Changing a nanobody against a Microvirga DUF6894 protein

The target, a DUF6894 domain-containing protein from Microvirga: MRYYFHLTNGHDAIRDEEGTEVSDTQAALTSAMEAIEELRASDPSYSEDWQGWRLEIVDSAGRLIQALPLVDSASH

The starting nanobody, with residues numbered sequentially: DVQLQESGGGLVQAGGSLRLSCAASGSSISSLLVGWWRQAPGKEREFVARIFLGEFIKLADSVKGRFTISIDSAENTLALQMNRLKPEDTAVYYCFAIIDGRYWGQGTQVTVSS

Predicted complex (target, then binder):
Amino acid sequence: MRYYFHLTNGHDAIRDEEGTEVSDTQAALTSAMEAIEELRASDPSYSEDWQGWRLEIVDSAGRLIQALPLVDSASH
Amino acid sequence: DVQLQESGGGLVQAGGSLRLSCAASGSSISSLLVGWWRQAPGKEREFVARIFLGEFIKLADSVKGRFTISIDSAENTLALQMNRLKPEDTAVYYCFAIIDGRYWGQGTQVTVSS
Repeated sequence: MRYYFHLTNGHDAIRDEEGTEVSDTQAALTSAMEAIEELRASDPSYSEDWQGWRLEIVDSAGRLIQALPLVDSASH
Repeated sequence: DVQLQESGGGLVQAGGSLRLSCAASGSSISSLLVGWWRQAPGKEREFVARIFLGEFIKLADSVKGRFTISIDSAENTLALQMNRLKPEDTAVYYCFAIIDGRYWGQGTQVTVSS
């Protein structure tokens, strides 16, 4: 199934126009969480760069599956 | 089924240039997170550059101004252009991607001689 990963801070939005083919909703969520973890590991100024941003997982019907804040006290 | 293959490594004199490529098979390279890490002998693996959501580029401070990262959608490849190379850039360079899971390439050796 195709999922879209949009990025927003409430004012600006970066829309994923291509999407990613994954097996299901849980795989899409796992991939998004892994991307956030690797982004945090690769960016020493992560909290400053991404404060107030969230990653929104949207299905092909346009439904919001999950919103993941990029800066949060981490419990996964 | 997703595989990453690096190419373009080799031996180069200080001040020279190399271009690394990472070809994806089984999926689009244009994905959540793609980038490059490197590991020199006896050191921890170190971040080099990445592209988040095809838009947000980050380079390590040690390579800023010398390295450029890009995606070629037509060839389904991630590239790292390395200019003004220094002996300190000597390492194995690994392509890394998050697509529908975590993927690593096998690495390509870059050696910069003085």

All structures and effects on binding are a prediction model's estimates, not measurements.

Q: What does Glu55Val, in the binder's CDR2, do?

A: Predicted binding is about the same. Glu55 rests against the target's Ile14, whereas the shorter valine only grazes it, and binder Ser30 gains a hydrogen bond to target Glu18. The starting sequence remains the working design.

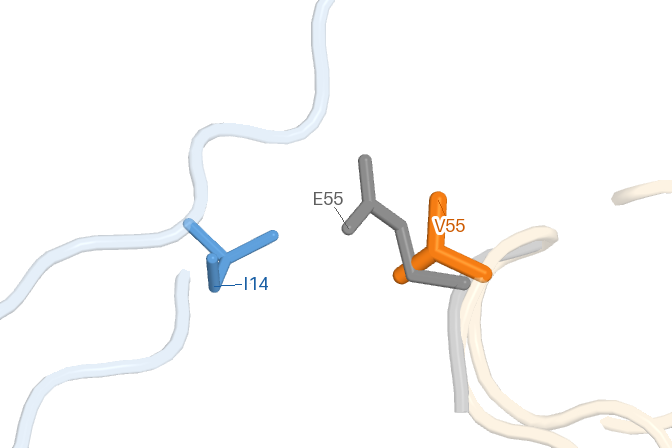
Glu55Val beside target Ile14, with the old side chain gray, the new one orange and target residues blue. Dashes in these pictures mark polar contacts in a single prediction; the text goes by what most predictions agree on, which may be fewer bonds.

Q: How does Leu33Val in CDR1, with Phe52Ala in CDR2, fare?

A: The mutant ranks lower and is dropped. Leu33 lies against the target's helical Ala35, Glu38 and Leu39, and Phe52 against its Leu7, Leu39 and Trp50. Shrinking both probably removes too much hydrophobic packing, but the mutant has no reliable modelled placement, and neither change can be blamed alone.

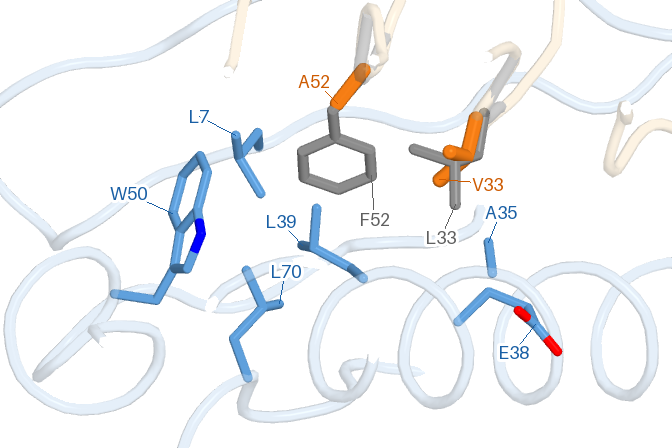
Leu33Val and Phe52Ala, laid onto the earlier design's pose, near target Ala35, Glu38, Leu39 and Trp50.

Q: What about Leu32Met in CDR1, with Arg50Ser in CDR2?

A: The ranking hardly moves, so the working design stays. Methionine keeps leucine's contacts with target Phe5, Ser31 and Ala35 and adds Ala32, while serine nearly loses arginine's contact with target Leu39. Both may be tolerated, or their effects may cancel.

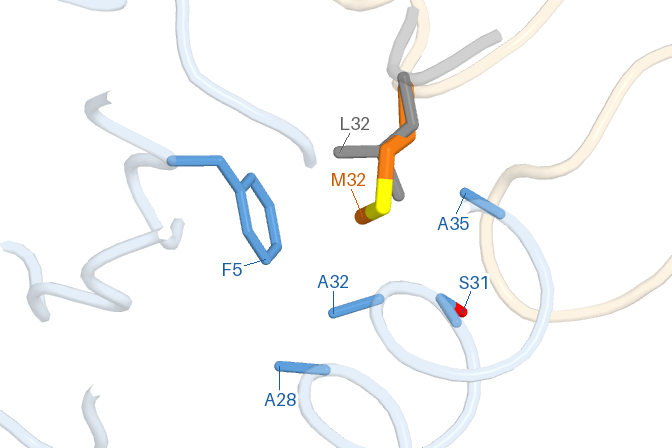
Leu32Met among target Phe5, Ser31, Ala32 and Ala35.

Q: What follows from Ser31Gly in CDR1, with Glu55Arg?

A: Predicted affinity rises, and both changes enter the working design. Binder Ser31 has no consistent contact, and glycine just brushes target Thr20. Arg55 lies against target Ile14, as glutamate does. The contacts don't explain the gain, though a positive charge may suit this acidic target, or glycine may relax the loop.

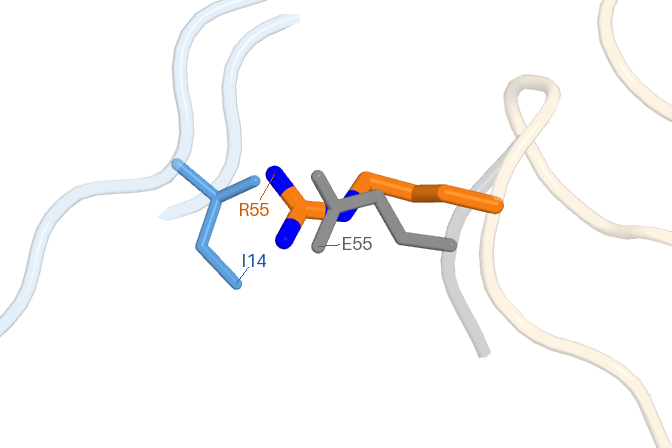
Glu55Arg beside target Ile14.

Q: How does Leu32Phe compare?

A: It is expected to hurt, so Leu32 stays. The ring keeps leucine's contacts with target Phe5, Ser31, Ala32 and Ala35 and reaches Leu55. Binder Trp37 and Arg102 also gain contacts, but Phe56 leaves target Leu7 and Trp50, and Arg50 loses a salt bridge to target Asp43. The extra bulk seems to shift the binder at CDR2's expense.

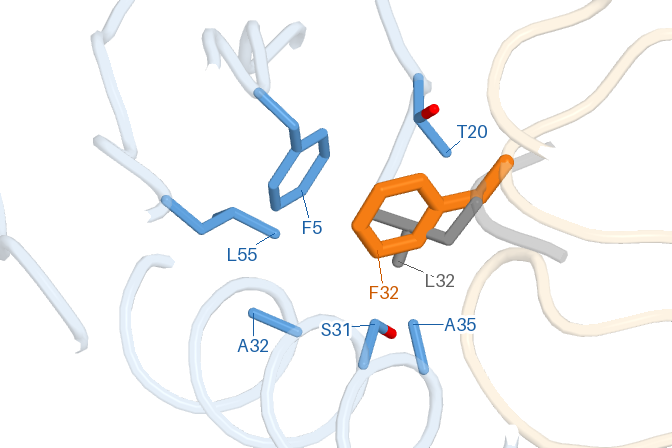
Leu32Phe among target Phe5, Ser31, Ala32, Ala35 and Leu55.

Q: In CDR3, what do Asp100Thr and Gly101Ser do together?

A: The modelled interface deteriorates, and neither is kept. Threonine preserves aspartate's contact with target Val22 and adds a backbone hydrogen bond to target Ser31. Serine, like glycine, only skims target Ser31 and Glu34. Binder Arg50 loses its salt bridge to Asp43, perhaps because the altered loop repositions the nanobody.

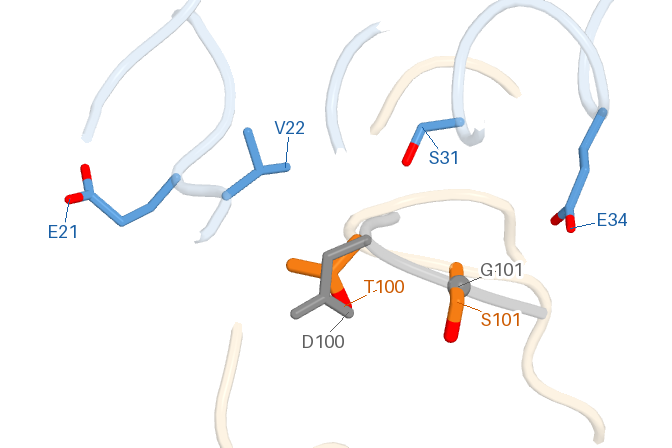
Asp100Thr and Gly101Ser near target Val22, Ser31 and Glu34.

Q: What is the effect of Arg102Leu, also in CDR3?

A: Predicted binding is weaker, so Arg102 stays. Arginine lies against target Glu38 and forms a salt bridge with it, while leucine merely brushes target Glu34. An uncharged side chain probably has little to offer this acidic stretch of helix.

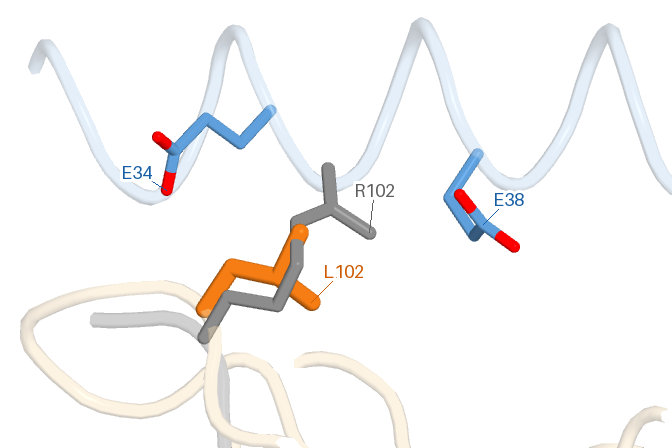
Arg102Leu near target Glu34 and Glu38.

Q: How does Leu53Tyr, in CDR2, fare?

A: It ranks lower and is set aside. Leucine touches target Leu7. Tyrosine keeps that, adds target Phe5 and Asp16, and hydrogen-bonds to the Phe5 backbone, while binder Trp37 gains a hydrogen bond to Glu38. These gains don't explain the decline, although burying a polar group beside a hydrophobic strand may carry a cost.

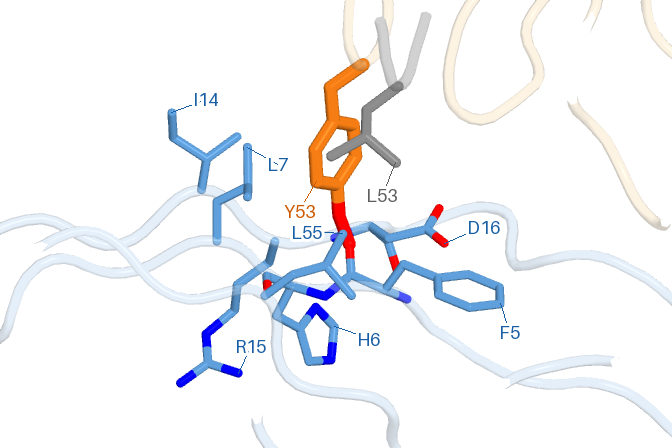
Leu53Tyr near target Phe5, Leu7 and Asp16.

Q: What happens with Leu32Tyr?

A: Predicted affinity falls, and the working design is unchanged. Tyrosine holds target Phe5 and Ala35 and reaches Leu55, but gives up Ser31 and Ala32. Binder Trp37 gains contacts, while Arg50 loses target Leu39 and Asp43, and Leu53 loses target Leu7. As with phenylalanine, a ring here appears to unseat CDR2.

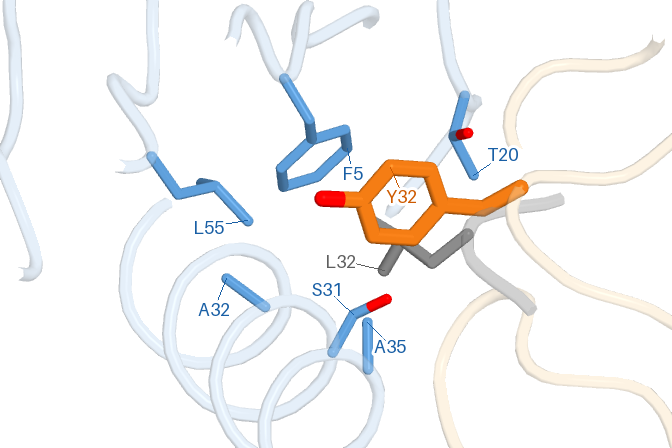
Leu32Tyr among target Phe5, Ser31, Ala32, Ala35 and Leu55.

Q: And Leu32Val combined with Asp100Leu?

A: This mutant ranks far lower and is discarded. Leu32 normally sits among target Phe5, Ser31, Ala32 and Ala35, and Asp100 against Val22, but the mutant cannot be placed with confidence. Valine may underfill its site, or leucine may suit the loop poorly; the pair doesn't reveal which.

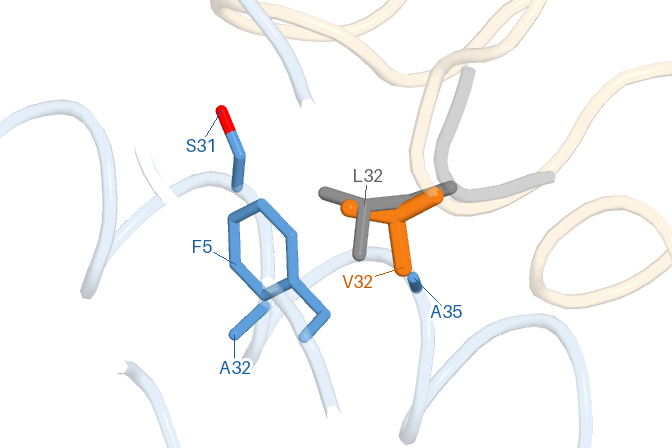
Leu32Val with target Phe5, Ser31, Ala32 and Ala35.

Q: What does Ile99Ala, in CDR3, do?

A: The modelled interface improves greatly, and Ala99 joins the working design. Both residues hydrogen-bond to target Ser31 through their backbone, so the gain appears indirect. Neighbouring Asp100 now hydrogen-bonds to the side chain and backbone of target Ser23, and binder Trp37 meets Glu38. Removing a bulky, branched side chain plausibly lets CDR3 settle against the target.

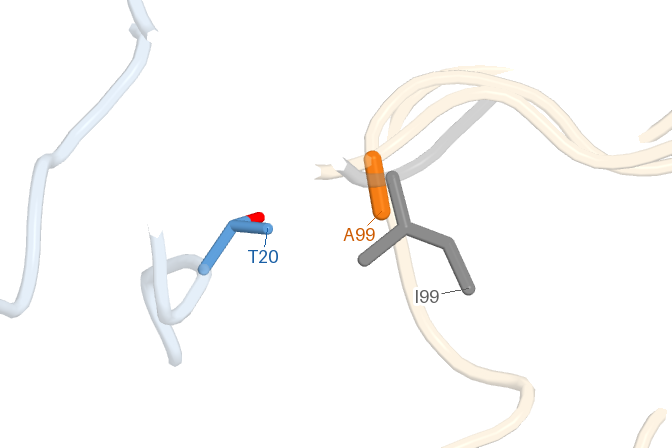
Ile99Ala near target Thr20.

Q: How does Gly101His compare?

A: Predicted binding is much weaker, so glycine stays. Gly101 now makes a backbone hydrogen bond to target Ser31, whereas histidine only grazes Ser31 and Glu34. Binder Asp100 picks up a backbone bond to Ser31 but loses both bonds to Ser23, and Leu32 leaves target Ala32. The loop may need glycine's compactness or flexibility, which would also fit the earlier serine mutant.

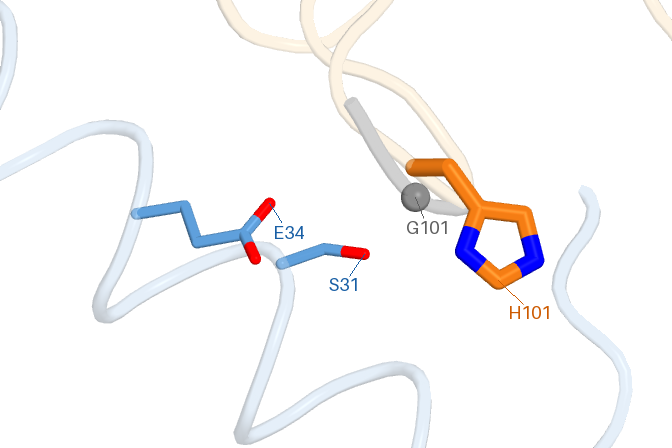
Gly101His beside target Ser31 and Glu34.

Q: What comes of Leu32Ile with Leu53Lys?

A: The pair is expected to hurt badly and is dropped. Isoleucine keeps target Phe5, Ser31 and Ala35 but loses Ala32. Lysine retains leucine's contacts with target Phe5 and Leu7, adding a hydrogen bond to the Phe5 backbone and a salt bridge to Asp16. However, binder Asp100 loses its bonds to Ser23, and Lys58 its bond to Ser45. Either branching near the backbone at 32 or a partly buried charge at 53 could be responsible.

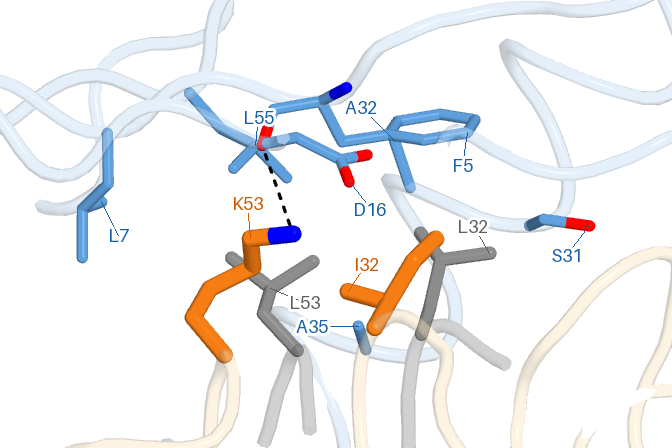
Leu32Ile and Leu53Lys near target Phe5, Leu7, Asp16 and Ala32.

Q: What about Ser30Asn in CDR1, with Lys58Leu in CDR2?

A: Predicted affinity holds roughly level, and the working design stands. Serine skims target Glu18, and asparagine also skims Gly19 and Thr20. Leu58 still touches target Asp43, but lacks lysine's salt bridge to it and hydrogen bond to Ser45. Binder Arg50 also loses its Asp43 bridge, while Arg102 gains one to Glu34. The Asp43 bridges seem dispensable, or are compensated here.

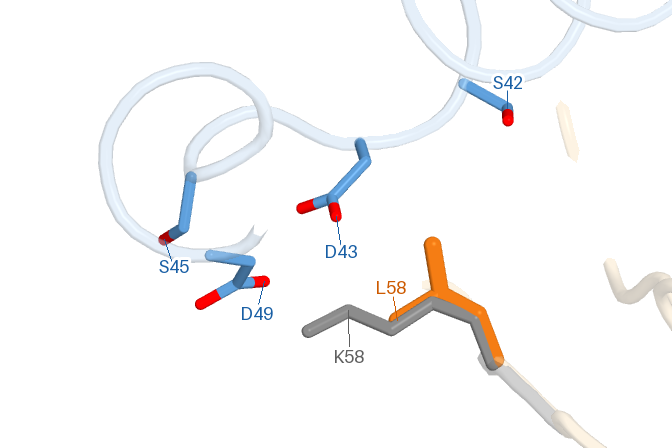
Lys58Leu near target Asp43, Ser45 and Asp49.

Q: What does Arg50Tyr do?

A: Predicted binding is stronger, and Tyr50 enters the working design. Arginine touches target Leu39 and forms a salt bridge with Asp43; tyrosine lies against both and hydrogen-bonds to Asp43. Binder Trp37 gains a hydrogen bond to Ser42, Phe47 reaches Asp43, and Leu53 reaches target Leu55, although Leu32, Phe52 and Lys58 give up some packing. The earlier serine suggests that charge is optional here, and a ring with a hydroxyl may better match a hydrophobic residue beside an acidic one.

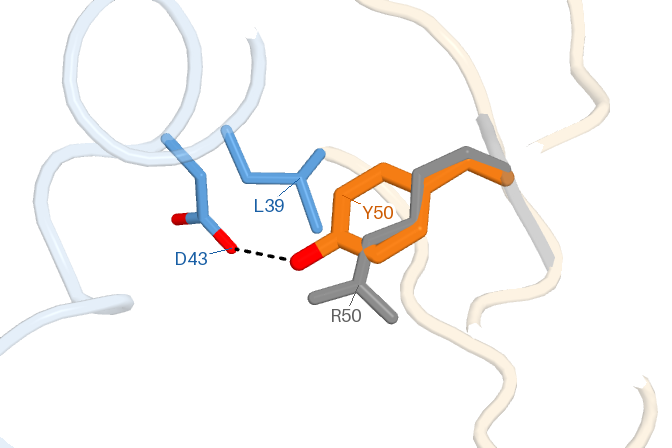
Arg50Tyr beside target Leu39 and Asp43.

Q: How does Asp100Gln fare?

A: It ranks about the same, so Asp100 stays. Glutamine keeps the contact with target Val22 and both hydrogen bonds to Ser23, and reaches Ala27. Its backbone bonds to target Ser31 in place of binder Ala99. Hydrogen bonding, more than negative charge, seems to be what this position supplies.

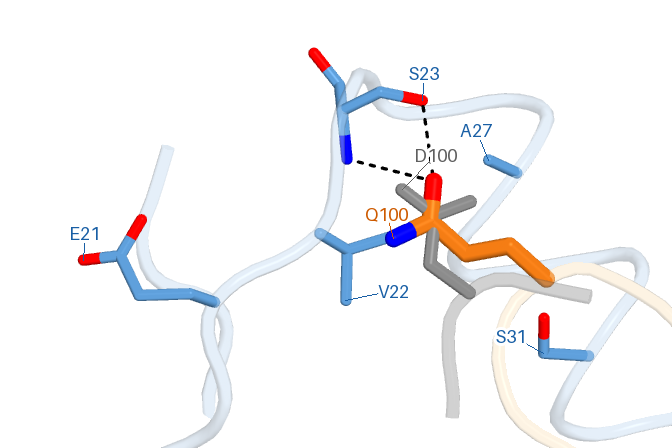
Asp100Gln near target Val22, Ser23, Ala27 and Ser31.

The best design carries Ser31Gly, Arg50Tyr, Glu55Arg and Ile99Ala, ranks far higher than the start and has a confidently modelled interface: DVQLQESGGGLVQAGGSLRLSCAASGSSISGLLVGWWRQAPGKEREFVAYIFLGRFIKLADSVKGRFTISIDSAENTLALQMNRLKPEDTAVYYCFAIADGRYWGQGTQVTVSS

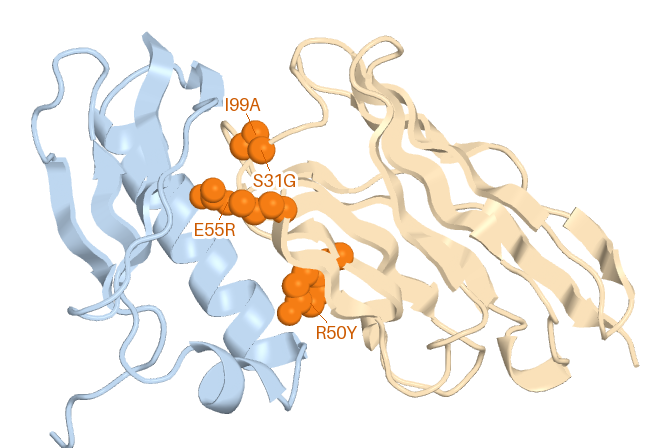
The final complex, with the target pale blue, the binder pale orange and side chains that differ from the start as orange spheres.

The predictions favor hydrophobic cover for the target's helix and neighbouring strands. Binder Leu32 sits against Phe5, Ser31 and Ala32, Leu33 against Ala35, Glu38 and Leu39, and Leu53 against Leu7 and Leu55. Binder Phe52 and Phe56 both meet target Trp50. Trp37, Phe47, Phe96 and Ile98 line the helix too, though they are untested.

In CDR3, the predictions favor a small residue at 99, a hydrogen-bonding side chain at 100 for target Ser23, glycine at 101 beside target Ser31, and arginine at 102 for target Glu38. In CDR2 they favor tyrosine at 50, spanning target Leu39 and Asp43, while positions 55 and 58 look more forgiving.

They argue against aromatic rings at 32, tyrosine at 53, bulk at 99 or 101, and removing the charge at 102. Valine or isoleucine at 32, lysine at 53, and smaller residues at 33 and 52 are also suspect, though seen only in paired changes. Extra contacts at one position are no guarantee of a higher ranking, especially when the rest of the interface loosens.